Designing a nanobody against an actinomycete Nudix hydrolase domain

The target is a Nudix hydrolase domain-containing protein from Actinomycetes. Its site spans helices, strands and loops, mixing aromatic side chains with many acidic residues and several arginines.

Target sequence: MVSPHDRYPLLFAPQRWEWAGVDARFSVRPPEDRLVTNVHVVGFAGDEVVLCRDGRDVWFLPGGTREPGETVSECAARELHEEAGAVLRGPLYVIGAHHAVSDRPAPYRPHQPHPEMAWLWCYAEVSVERPPANPDDGETVLEVRAHPLDEARRLLLTDAPWYPELVSLAAAQRATNTAPPL

Starting nanobody: QVQLQESGGGLVQAGGSLRLSCAASGRTFSLEAMGWYRQAPGKEREFVATIFIGGDTNYADSVKGRFTISRDNAKNTVYLQMNSLKPEDTAVYYCAAASRLSLRRPGSPRVFDYWGQGTQVTVSS

Backbone model:
């Protein structure tokens, strides 16, 4: 049996996010709630994965920064609605998280945990119901589309090579019902 | 929707100083971070420095202590003060900016959505 680390070596590899001054490592273990600063969602519409496209032809998974006082579930739902025009059709399941440690002297935002934080990845069943909301404080999402798994993996390669591995892990966990509920 | 224009590049002797500027225009209220990257001939583009909306900064090890990034929010301009320049600092310097939505791509070196045209810095021995 091949371990997840052997199957998804780029995802589990330690990373340095130089631009942010953090060291990060992915783990399938759910993080403590208080550490979660960002929530991202692999949304399944049937057997397809919901992706968003911006004006630079970059396809990405919906998600973003958790607001003060917001639960993880509320953050996930809000980001799905704002970026993908999508609604949850069931529970959120934890794929895992990038557990990060900052070497900067202060948190990115005053309310956020520091120096430890977590960037949470979930999957959920979703339906795309309308165009993205495109709030004034962010980039414009130009297109939302569900893609077959292989196409979603191909489109996500343009940013980092571990994104296709993340989506594959989510699909495997979904197929075997092995991810913990949020 | 954001345009970036660098200025201040040029020729300087080793040990000298140079100050780069990057003016941002357009929908700049959405920017969460700005930074500098550089690319020497035949090499990959490398990270130099980041400044975040809250004022925090981060630097590549190769420039730490010699370069300082700063921001003038009233002018939507970011500066790179480069001191104690070495021939190895010779490169095209690019200004870059990241929106709030770009931060949804953790771990990507392509987190910056907007790039300037670049300005040449040449450090002679």
């Amino acid at each position: 049996m091949v371990s997840p680390h052997d199957r998804y070596p780029l995802l589990f590899a330690p990373q340095r996010w130089e631009w942010a001054g953090v060291d990060a490592r992915f783990s399938v273990r759910p993080p403590e709630d208080r550490l979660v600063t960002n929530v991202h969602v692999v949304g399944f519409a049937g057997d397809e994965v919901v992706l968003c496209r911006d004006g630079r032809d970059v396809w990405f998974l919906p998600g973003g920064t958790r607001e003060p006082g917001e639960t993880v579930s509320e953050c996930a739902a809000r980001e799905l609605h704002e970026e993908a025009g999508a609604v949850l059709r069931g529970p959120l399941y934890v794929i895992g998280a990038h557990h990060a440690v900052s070497d900067r002297p202060a948190p990115y935002r005053p309310h956020q945990p520091h120096p430890e934080m977590a960037w949470l990845w979930c999957y959920a069943e979703v339906s795309v119901e309308r165009p993205p909301a495109n709030p004034d404080d962010g980039e414009t999402v130009l297109e939302v589309r569900a893609h077959p798994l292989d196409e979603a993996r191909r489109l996500l390669l343009t940013d980092a090579p571990w994104y296709p591995e993340l989506v594959s892990l989510a699909a495997a966990q979904r197929a075997t019902n092995t991810a913990p509920p949020l | 929707q954001v345009q970036l224009q660098e200025s201040g590049g040029g020729l300087v002797q080793a040990g000298g100083s140079l100050r780069l500027s990057c003016a941002a225009s357009g929908r700049t209220f959405s920017l969460e971070a700005m930074g500098w990257y550089r690319q020497a001939p035949g090499k990959e583009r490398e990270f130099v420095a980041t400044i975040f909306i809250g004022g925090d900064t981060n630097y590549a090890d190769s420039v730490k202590g010699r370069f300082t990034i700063s921001r003038d929010n009233a002018k939507n301009t970011v500066y790179l003060q480069m001191n104690s320049l070495k021939p190895e600092d010779t490169a095209v310097y690019y200004c870059a900016a990241a929106s709030r939505l770009s931060l949804r791509r953790p771990g990507s070196p392509r987190v910056f959505d907007y790039w300037g045209q670049g300005t040449q810095v040449t450090v002679s021995s």

Structures and binding changes alike reflect a computer's prediction for each variant, not measurements. Numbering is sequential along each chain. Every candidate adds mutations to the template, the best design so far, and residues belong to the binder unless marked as the target's.

Problem: Would p.Pro106Asp, in CDR3, make a stronger or a weaker binder?

Solution: Much weaker, by prediction. Pro106 rests against target Trp17, Trp119 and Trp121, and its backbone hydrogen-bonds to target Tyr163. The variant cannot be placed reliably, but a carboxylate probably suits this aromatic pocket poorly. Proline stays.

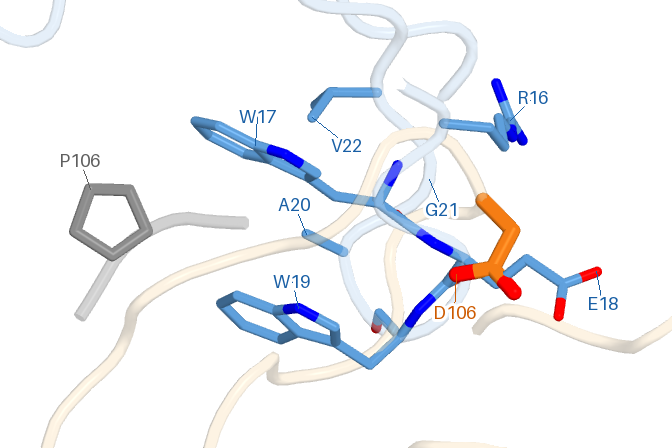
p.Pro106Asp overlaid on the template's pose near target Trp17 and Trp19, with the old side chain gray, the new orange and target residues blue. Throughout, dashed lines are the polar contacts of just the one model drawn; the text follows the consensus of the predictions, so the two can differ.

Problem: Does p.Leu101Arg, in CDR3, make this binder stickier?

Solution: Yes, it is predicted to be stickier. Leucine merely lies against target Glu139. Arginine forms salt bridges with target Asp54 and Glu139, hydrogen-bonds to the latter's backbone and touches target Phe60. Positive charge plausibly complements this acidic area. This becomes the template.

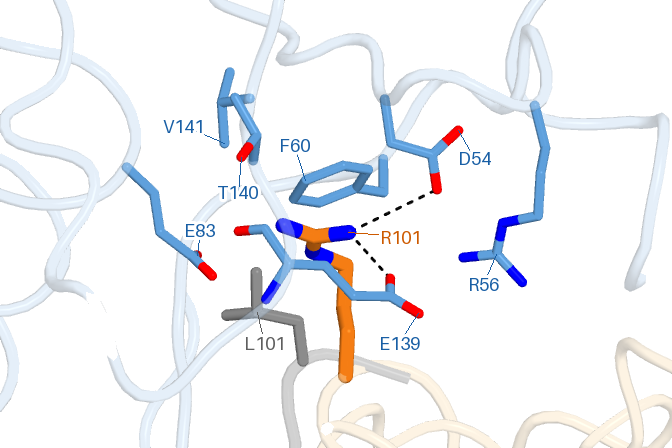
p.Leu101Arg with target Asp54, Phe60 and Glu139.

Problem: Should I prioritize p.Thr50Met, in CDR2?

Solution: No, predicted binding falls. Threonine hydrogen-bonds to the backbone of target Trp19. Methionine only leans on that residue, and binder Phe52 loses contact with it. The small hydroxyl-bearing side chain seems the better fit, and stays.

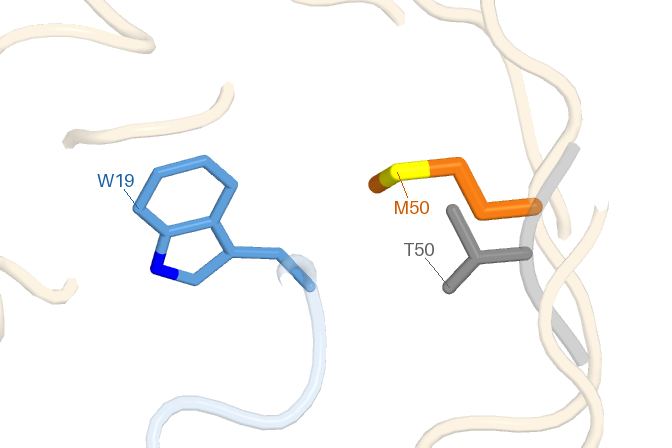
p.Thr50Met beside target Trp19.

Problem: After p.Arg101Tyr + p.Asp113Lys, both in CDR3, does the binder attach better?

Solution: No, it is modelled to attach far less well, with no dependable pose. The pair removes the charges behind Arg101's salt bridges to target Asp54 and Glu139 and Asp113's bridge to target Arg56. Either loss could matter, and neither mutation is kept.

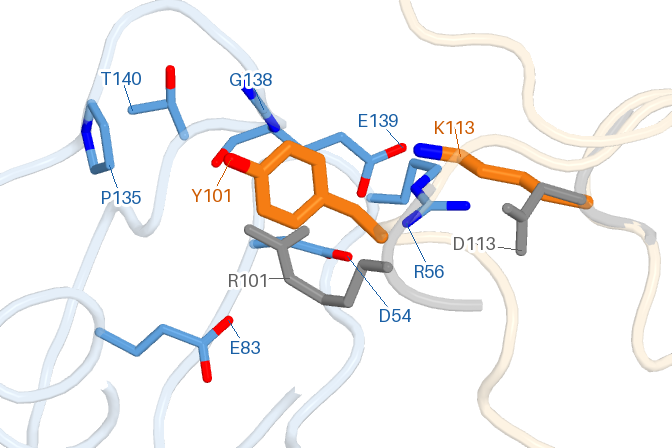
p.Arg101Tyr + p.Asp113Lys overlaid on the template's pose near target Asp54, Arg56 and Glu139.

Problem: Is my colleague right that p.Ser99Thr + p.Val111Arg, in CDR3, binds more poorly than the template?

Solution: No, predicted binding is comparable. Ser99 hydrogen-bonds to target Glu139, which threonine only grazes. Arg111 contacts target Trp19 as valine does, perhaps through its hydrocarbon stem. The pair is tolerated but not adopted.

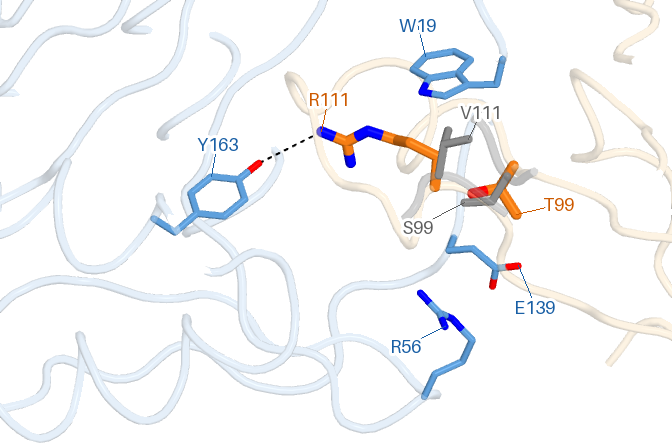
p.Ser99Thr + p.Val111Arg with target Trp19 and Glu139.

Problem: Would p.Asp56Glu, in CDR2, be a stronger or a weaker candidate?

Solution: Neither; it is predicted to be equivalent. Aspartate's salt bridge to target Arg104 gives way to contacts between the longer glutamate and target Pro105 and Ala106, suggesting the bridge is replaceable. The template stands.

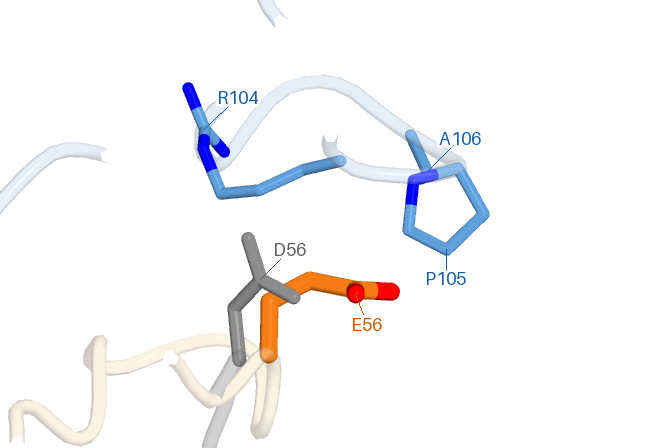
p.Asp56Glu with target Arg104, Pro105 and Ala106.

Problem: Does p.Arg110Phe + p.Asp113Glu, in CDR3, make the binder stickier?

Solution: No, it is computed to be far less sticky, and its placement is uncertain. In the template, Arg110 touches target Asp159 and Asp113 pairs with target Arg56. Removing a charge beside an acid, or lengthening a salt-bridge partner, could be responsible. Both are dropped.

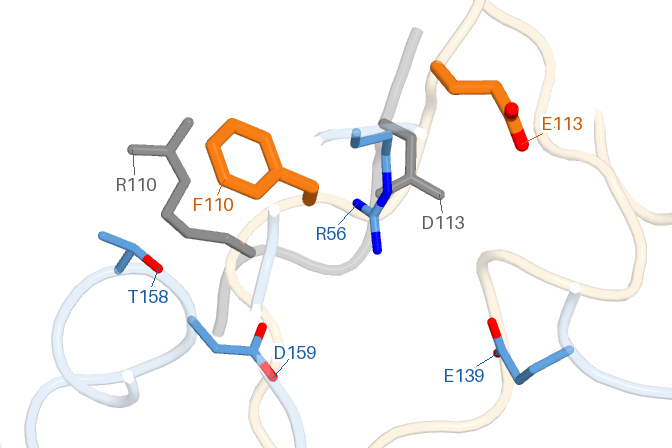
p.Arg110Phe + p.Asp113Glu with target Arg56, Glu139 and Asp159.

Problem: Should I prioritize p.Asp56Ile + p.Arg105Met, in CDR2 and CDR3?

Solution: Yes, predicted binding rises. Ile56 trades a salt bridge with target Arg104 for packing against target Arg104, Ala106 and Tyr108, while binder Thr57 gains a backbone hydrogen bond to that arginine. Met105 trades a bridge with target Asp159 for contact with target Tyr163. Nonpolar packing may suit these spots, though neither mutation can take sole credit. Both enter the template.

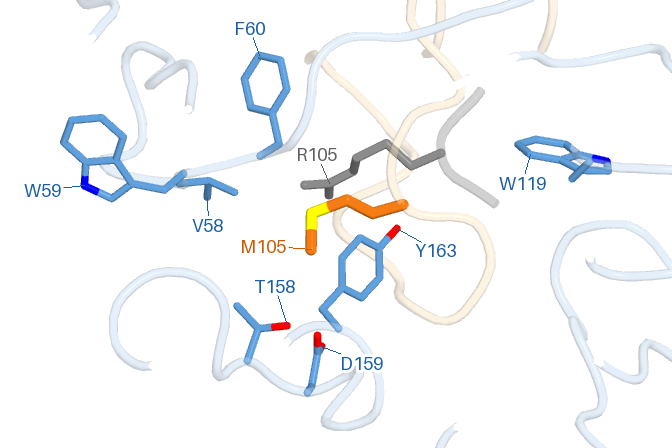
p.Arg105Met with target Trp119, Asp159 and Tyr163.

Problem: After p.Arg101Phe + p.Ser108Phe, in CDR3, does the binder attach better?

Solution: No, it is expected to attach far less well. Arg101, which in this template touches only target Gly138, becomes a ring against target Gly138 and Glu139. Phe108 touches target Asp159, Ala160, Trp162 and Tyr163 but loses serine's hydrogen bond to that aspartate. Rings probably make poor partners for these acids. Neither is kept.

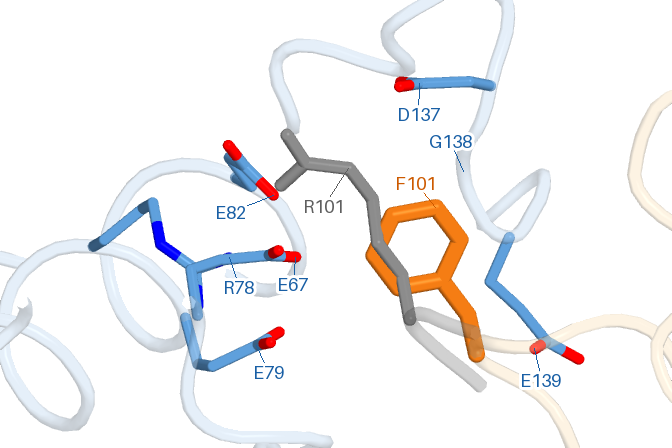
p.Arg101Phe with target Asp137, Gly138 and Glu139.

Problem: Is my colleague right that p.Asn58His + p.Arg101His, in CDR2 and CDR3, binds more poorly?

Solution: Yes, according to the prediction. His58 preserves asparagine's hydrogen bond to the backbone of target Glu18. His101 hydrogen-bonds to target Glu83 but is probably mostly uncharged, and binder Thr57 loses its bond to target Arg104. The two mutations' effects cannot be separated, and the template stands.

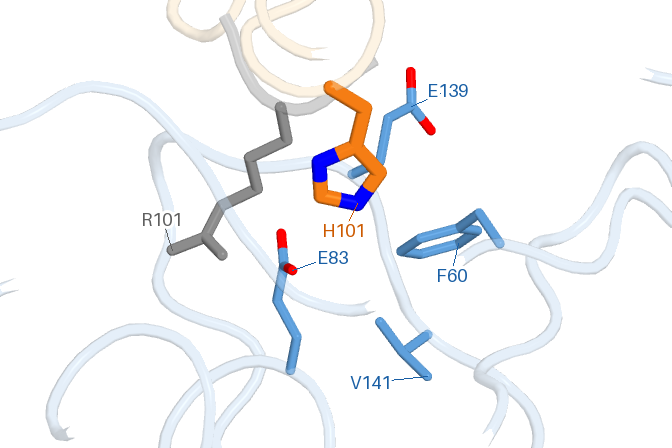
p.Arg101His near target Glu83 and Glu139, with the old binder overlaid on the new pose.

Problem: Would the reversion p.Arg101Leu be a stronger or a weaker candidate?

Solution: Weaker, the model suggests. Leucine contacts target Trp19 instead of target Gly138, and binder Arg100 gains salt bridges to target Glu79 and Glu82, implying a rearranged loop. Those bridges apparently do not make up for losing Arg101, which stays.

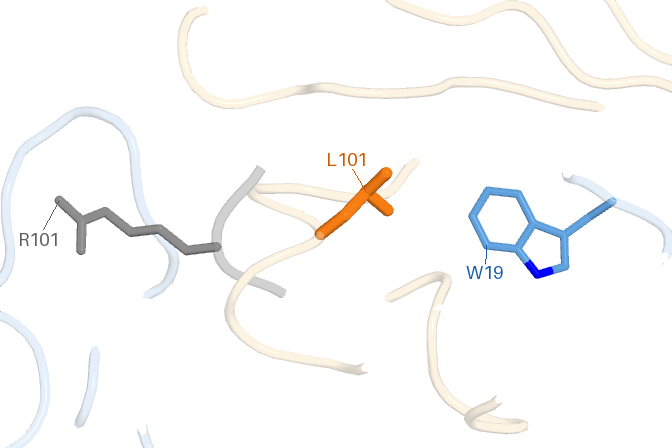
p.Arg101Leu near target Trp19, with the old binder overlaid on the new pose.

Problem: Does p.Asn58Phe make the binder stickier?

Solution: No, it is predicted to be less sticky. Phenylalanine adds contacts with target Trp19 and Gly21 but cannot hydrogen-bond to the backbone of target Glu18. Binder Ile56 also loses packing, and Glu32 its salt bridge to target Arg109, so the ring may unsettle the fit. Asparagine stays.

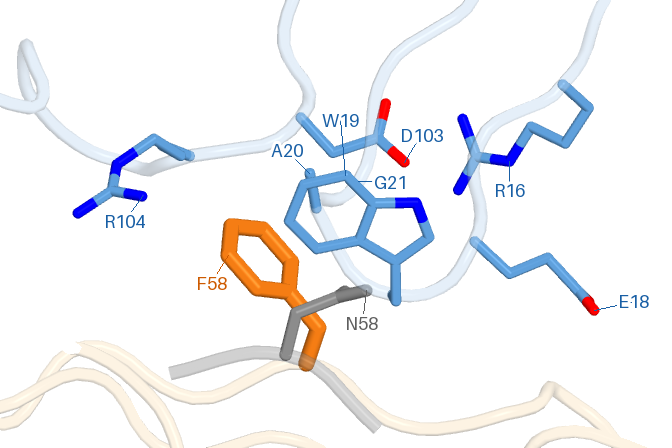
p.Asn58Phe with target Glu18, Trp19, Gly21 and Arg104.

Problem: Should I prioritize p.Leu103Pro, in CDR3?

Solution: Yes, predicted binding rises greatly. Leucine lies against target Trp19 and Trp119, whereas proline sits against target Phe60 and Glu83. Binder Met105 moves from target Tyr163 to target Trp17, and Thr50 gains packing on target Trp19. Proline's restricted backbone may favor a better-fitting loop shape. This becomes the template.

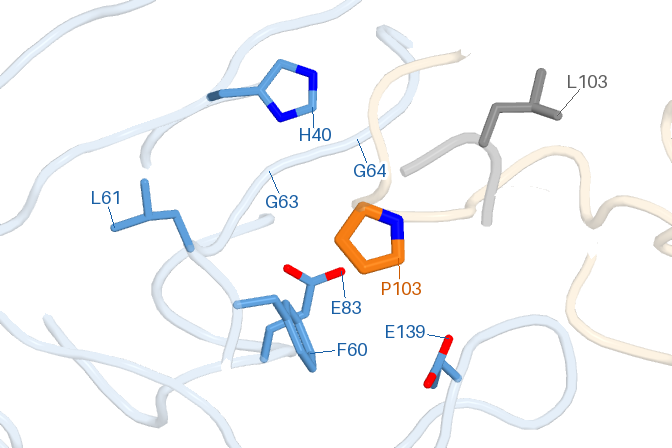
p.Leu103Pro near target Phe60 and Glu83, with the old binder overlaid on the new pose.

Problem: After p.Arg100Lys, in CDR3, does the binder attach better?

Solution: No, it is modelled to attach far less well. Arg100 lies against target Arg109 despite their like charges, and its backbone hydrogen-bonds to target Thr65. Lysine hardly reaches either, and binder Pro103 loses target Glu83. Arginine's flat guanidinium group may allow stacking that lysine cannot, and it is retained.

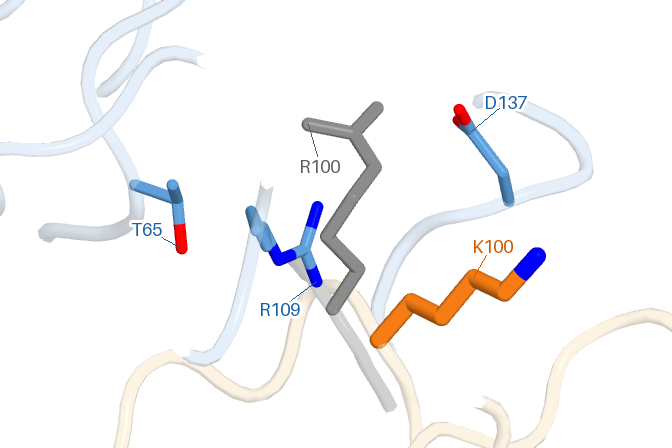
p.Arg100Lys with target Thr65, Arg109 and Asp137.

Problem: Is my colleague right that p.Ala98Asn, at the base of CDR3, binds more poorly?

Solution: Yes, predicted binding is far poorer. Alanine makes no consistent target contact, and asparagine only brushes target Trp19, so direct contacts explain little. The effect may be indirect: binder Asn58 shifts its hydrogen bond from target Glu18 to target Trp19, and Met105 loses target Trp17. Alanine stays.

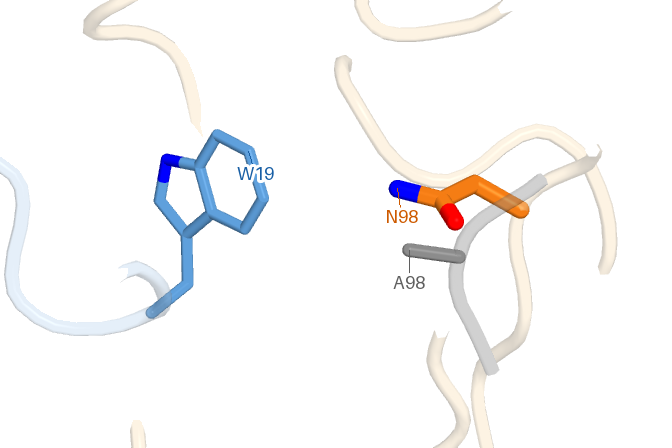
p.Ala98Asn near target Trp19.

Problem: Would p.Ser102His + p.Asp113Pro, in CDR3, be a stronger or a weaker candidate?

Solution: Much weaker, by prediction. Ser102 skims target Gly63 and Gly64, whereas histidine hydrogen-bonds to target Glu83, which binder Pro103 no longer touches. Pro113 replaces the salt bridge to target Arg56 with a backbone hydrogen bond. Crowding, lost charge or both may be at work. Neither is kept.

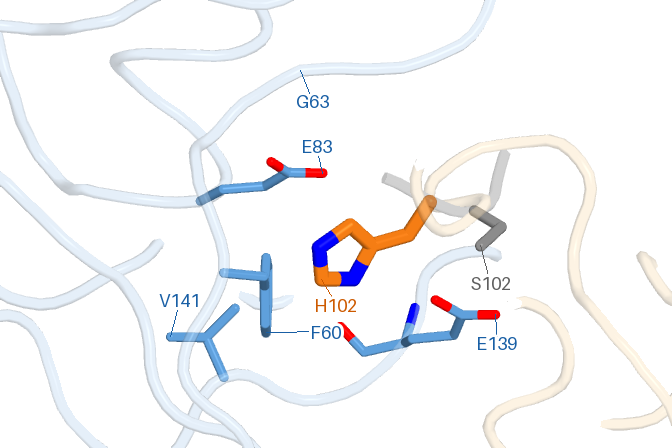
p.Ser102His with target Gly63, Glu83 and Glu139.

Problem: Does p.Ser102His alone make the binder stickier?

Solution: No, it is computed to be less sticky. Histidine now meets target Trp119, Pro103 again loses target Glu83, and Asp113 loses its bridge to target Arg56. The smaller serine seems to fit better, and stays. The milder drop suggests that p.Asp113Pro adds harm in the preceding pair.

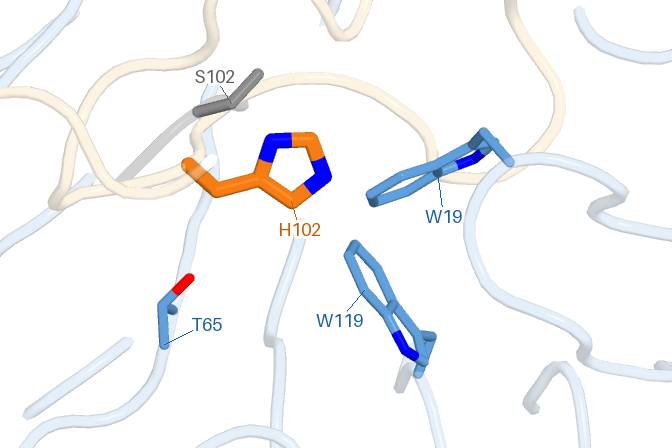
p.Ser102His with target Trp19, Thr65 and Trp119.

Problem: Should I prioritize p.Arg110His + p.Val111Ile?

Solution: No particular reason; predicted binding is about unchanged. His110 keeps arginine's contact with target Val58 and its hydrogen bond to the backbone of target Thr158. Ile111 covers target Trp19 as valine does. These preserved contacts probably explain the tie, and the template stands.

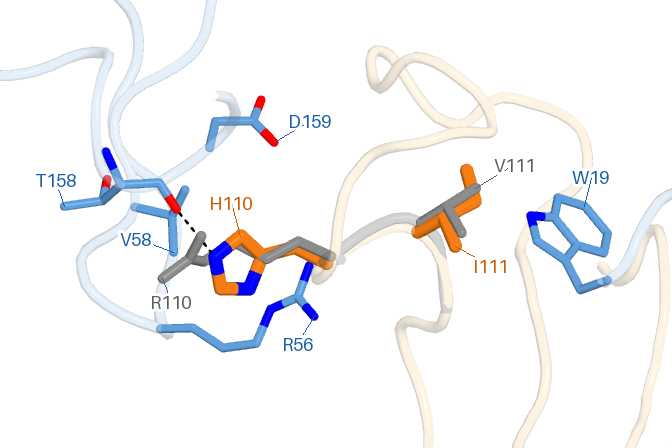
p.Arg110His + p.Val111Ile with target Trp19, Val58 and Thr158.

The best design overall carries p.Asp56Ile + p.Leu101Arg + p.Leu103Pro + p.Arg105Met. It is predicted to bind far better than the start, with a confidently modelled interface.

Final sequence: QVQLQESGGGLVQAGGSLRLSCAASGRTFSLEAMGWYRQAPGKEREFVATIFIGGITNYADSVKGRFTISRDNAKNTVYLQMNSLKPEDTAVYYCAAASRRSPRMPGSPRVFDYWGQGTQVTVSS

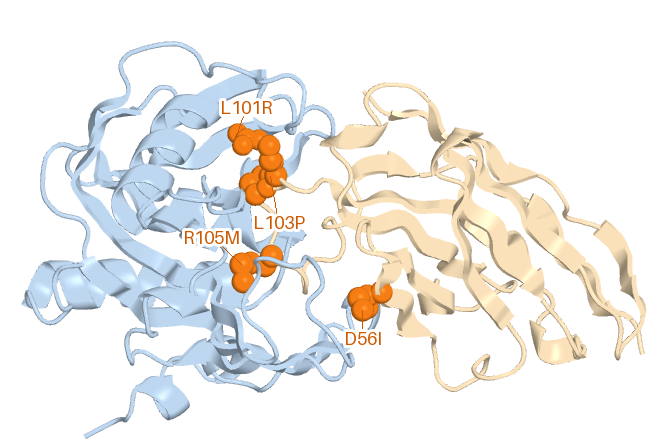
The final complex, with the target pale blue, the binder pale orange and side chains that differ from the start as orange spheres.

The predictions favor a CDR3 that offers nonpolar side chains to the target's aromatic pocket and arginines to its acids. In the final model, Met105 nestles among target Trp17, His40, His98, Trp119, Trp121 and Trp162, with Pro106 alongside and Pro103 against target Phe60. Arg101 now bridges to target Glu67, Glu82 and Asp137, binder Arg104 to target Asp54 and Glu139, and Asp113 to target Arg56.

Around target Trp19, the favored arrangement combines packing by Phe47, Phe52, Val111 and Phe112 with small polar residues, Thr50 and Asn58, that hydrogen-bond to the target backbone. Nonpolar Ile56, favored together with Met105, covers the loop bearing target Tyr108. Positions 99, 110 and 111 tolerate some change.

The predictions argue against aspartate at binder position 106, lysine at 100, giving up arginine at 101, larger residues at 98 and 102, and hydrophobic replacements at 50 and 58. Changing Asp113 also looks risky, though it is tested only in pairs.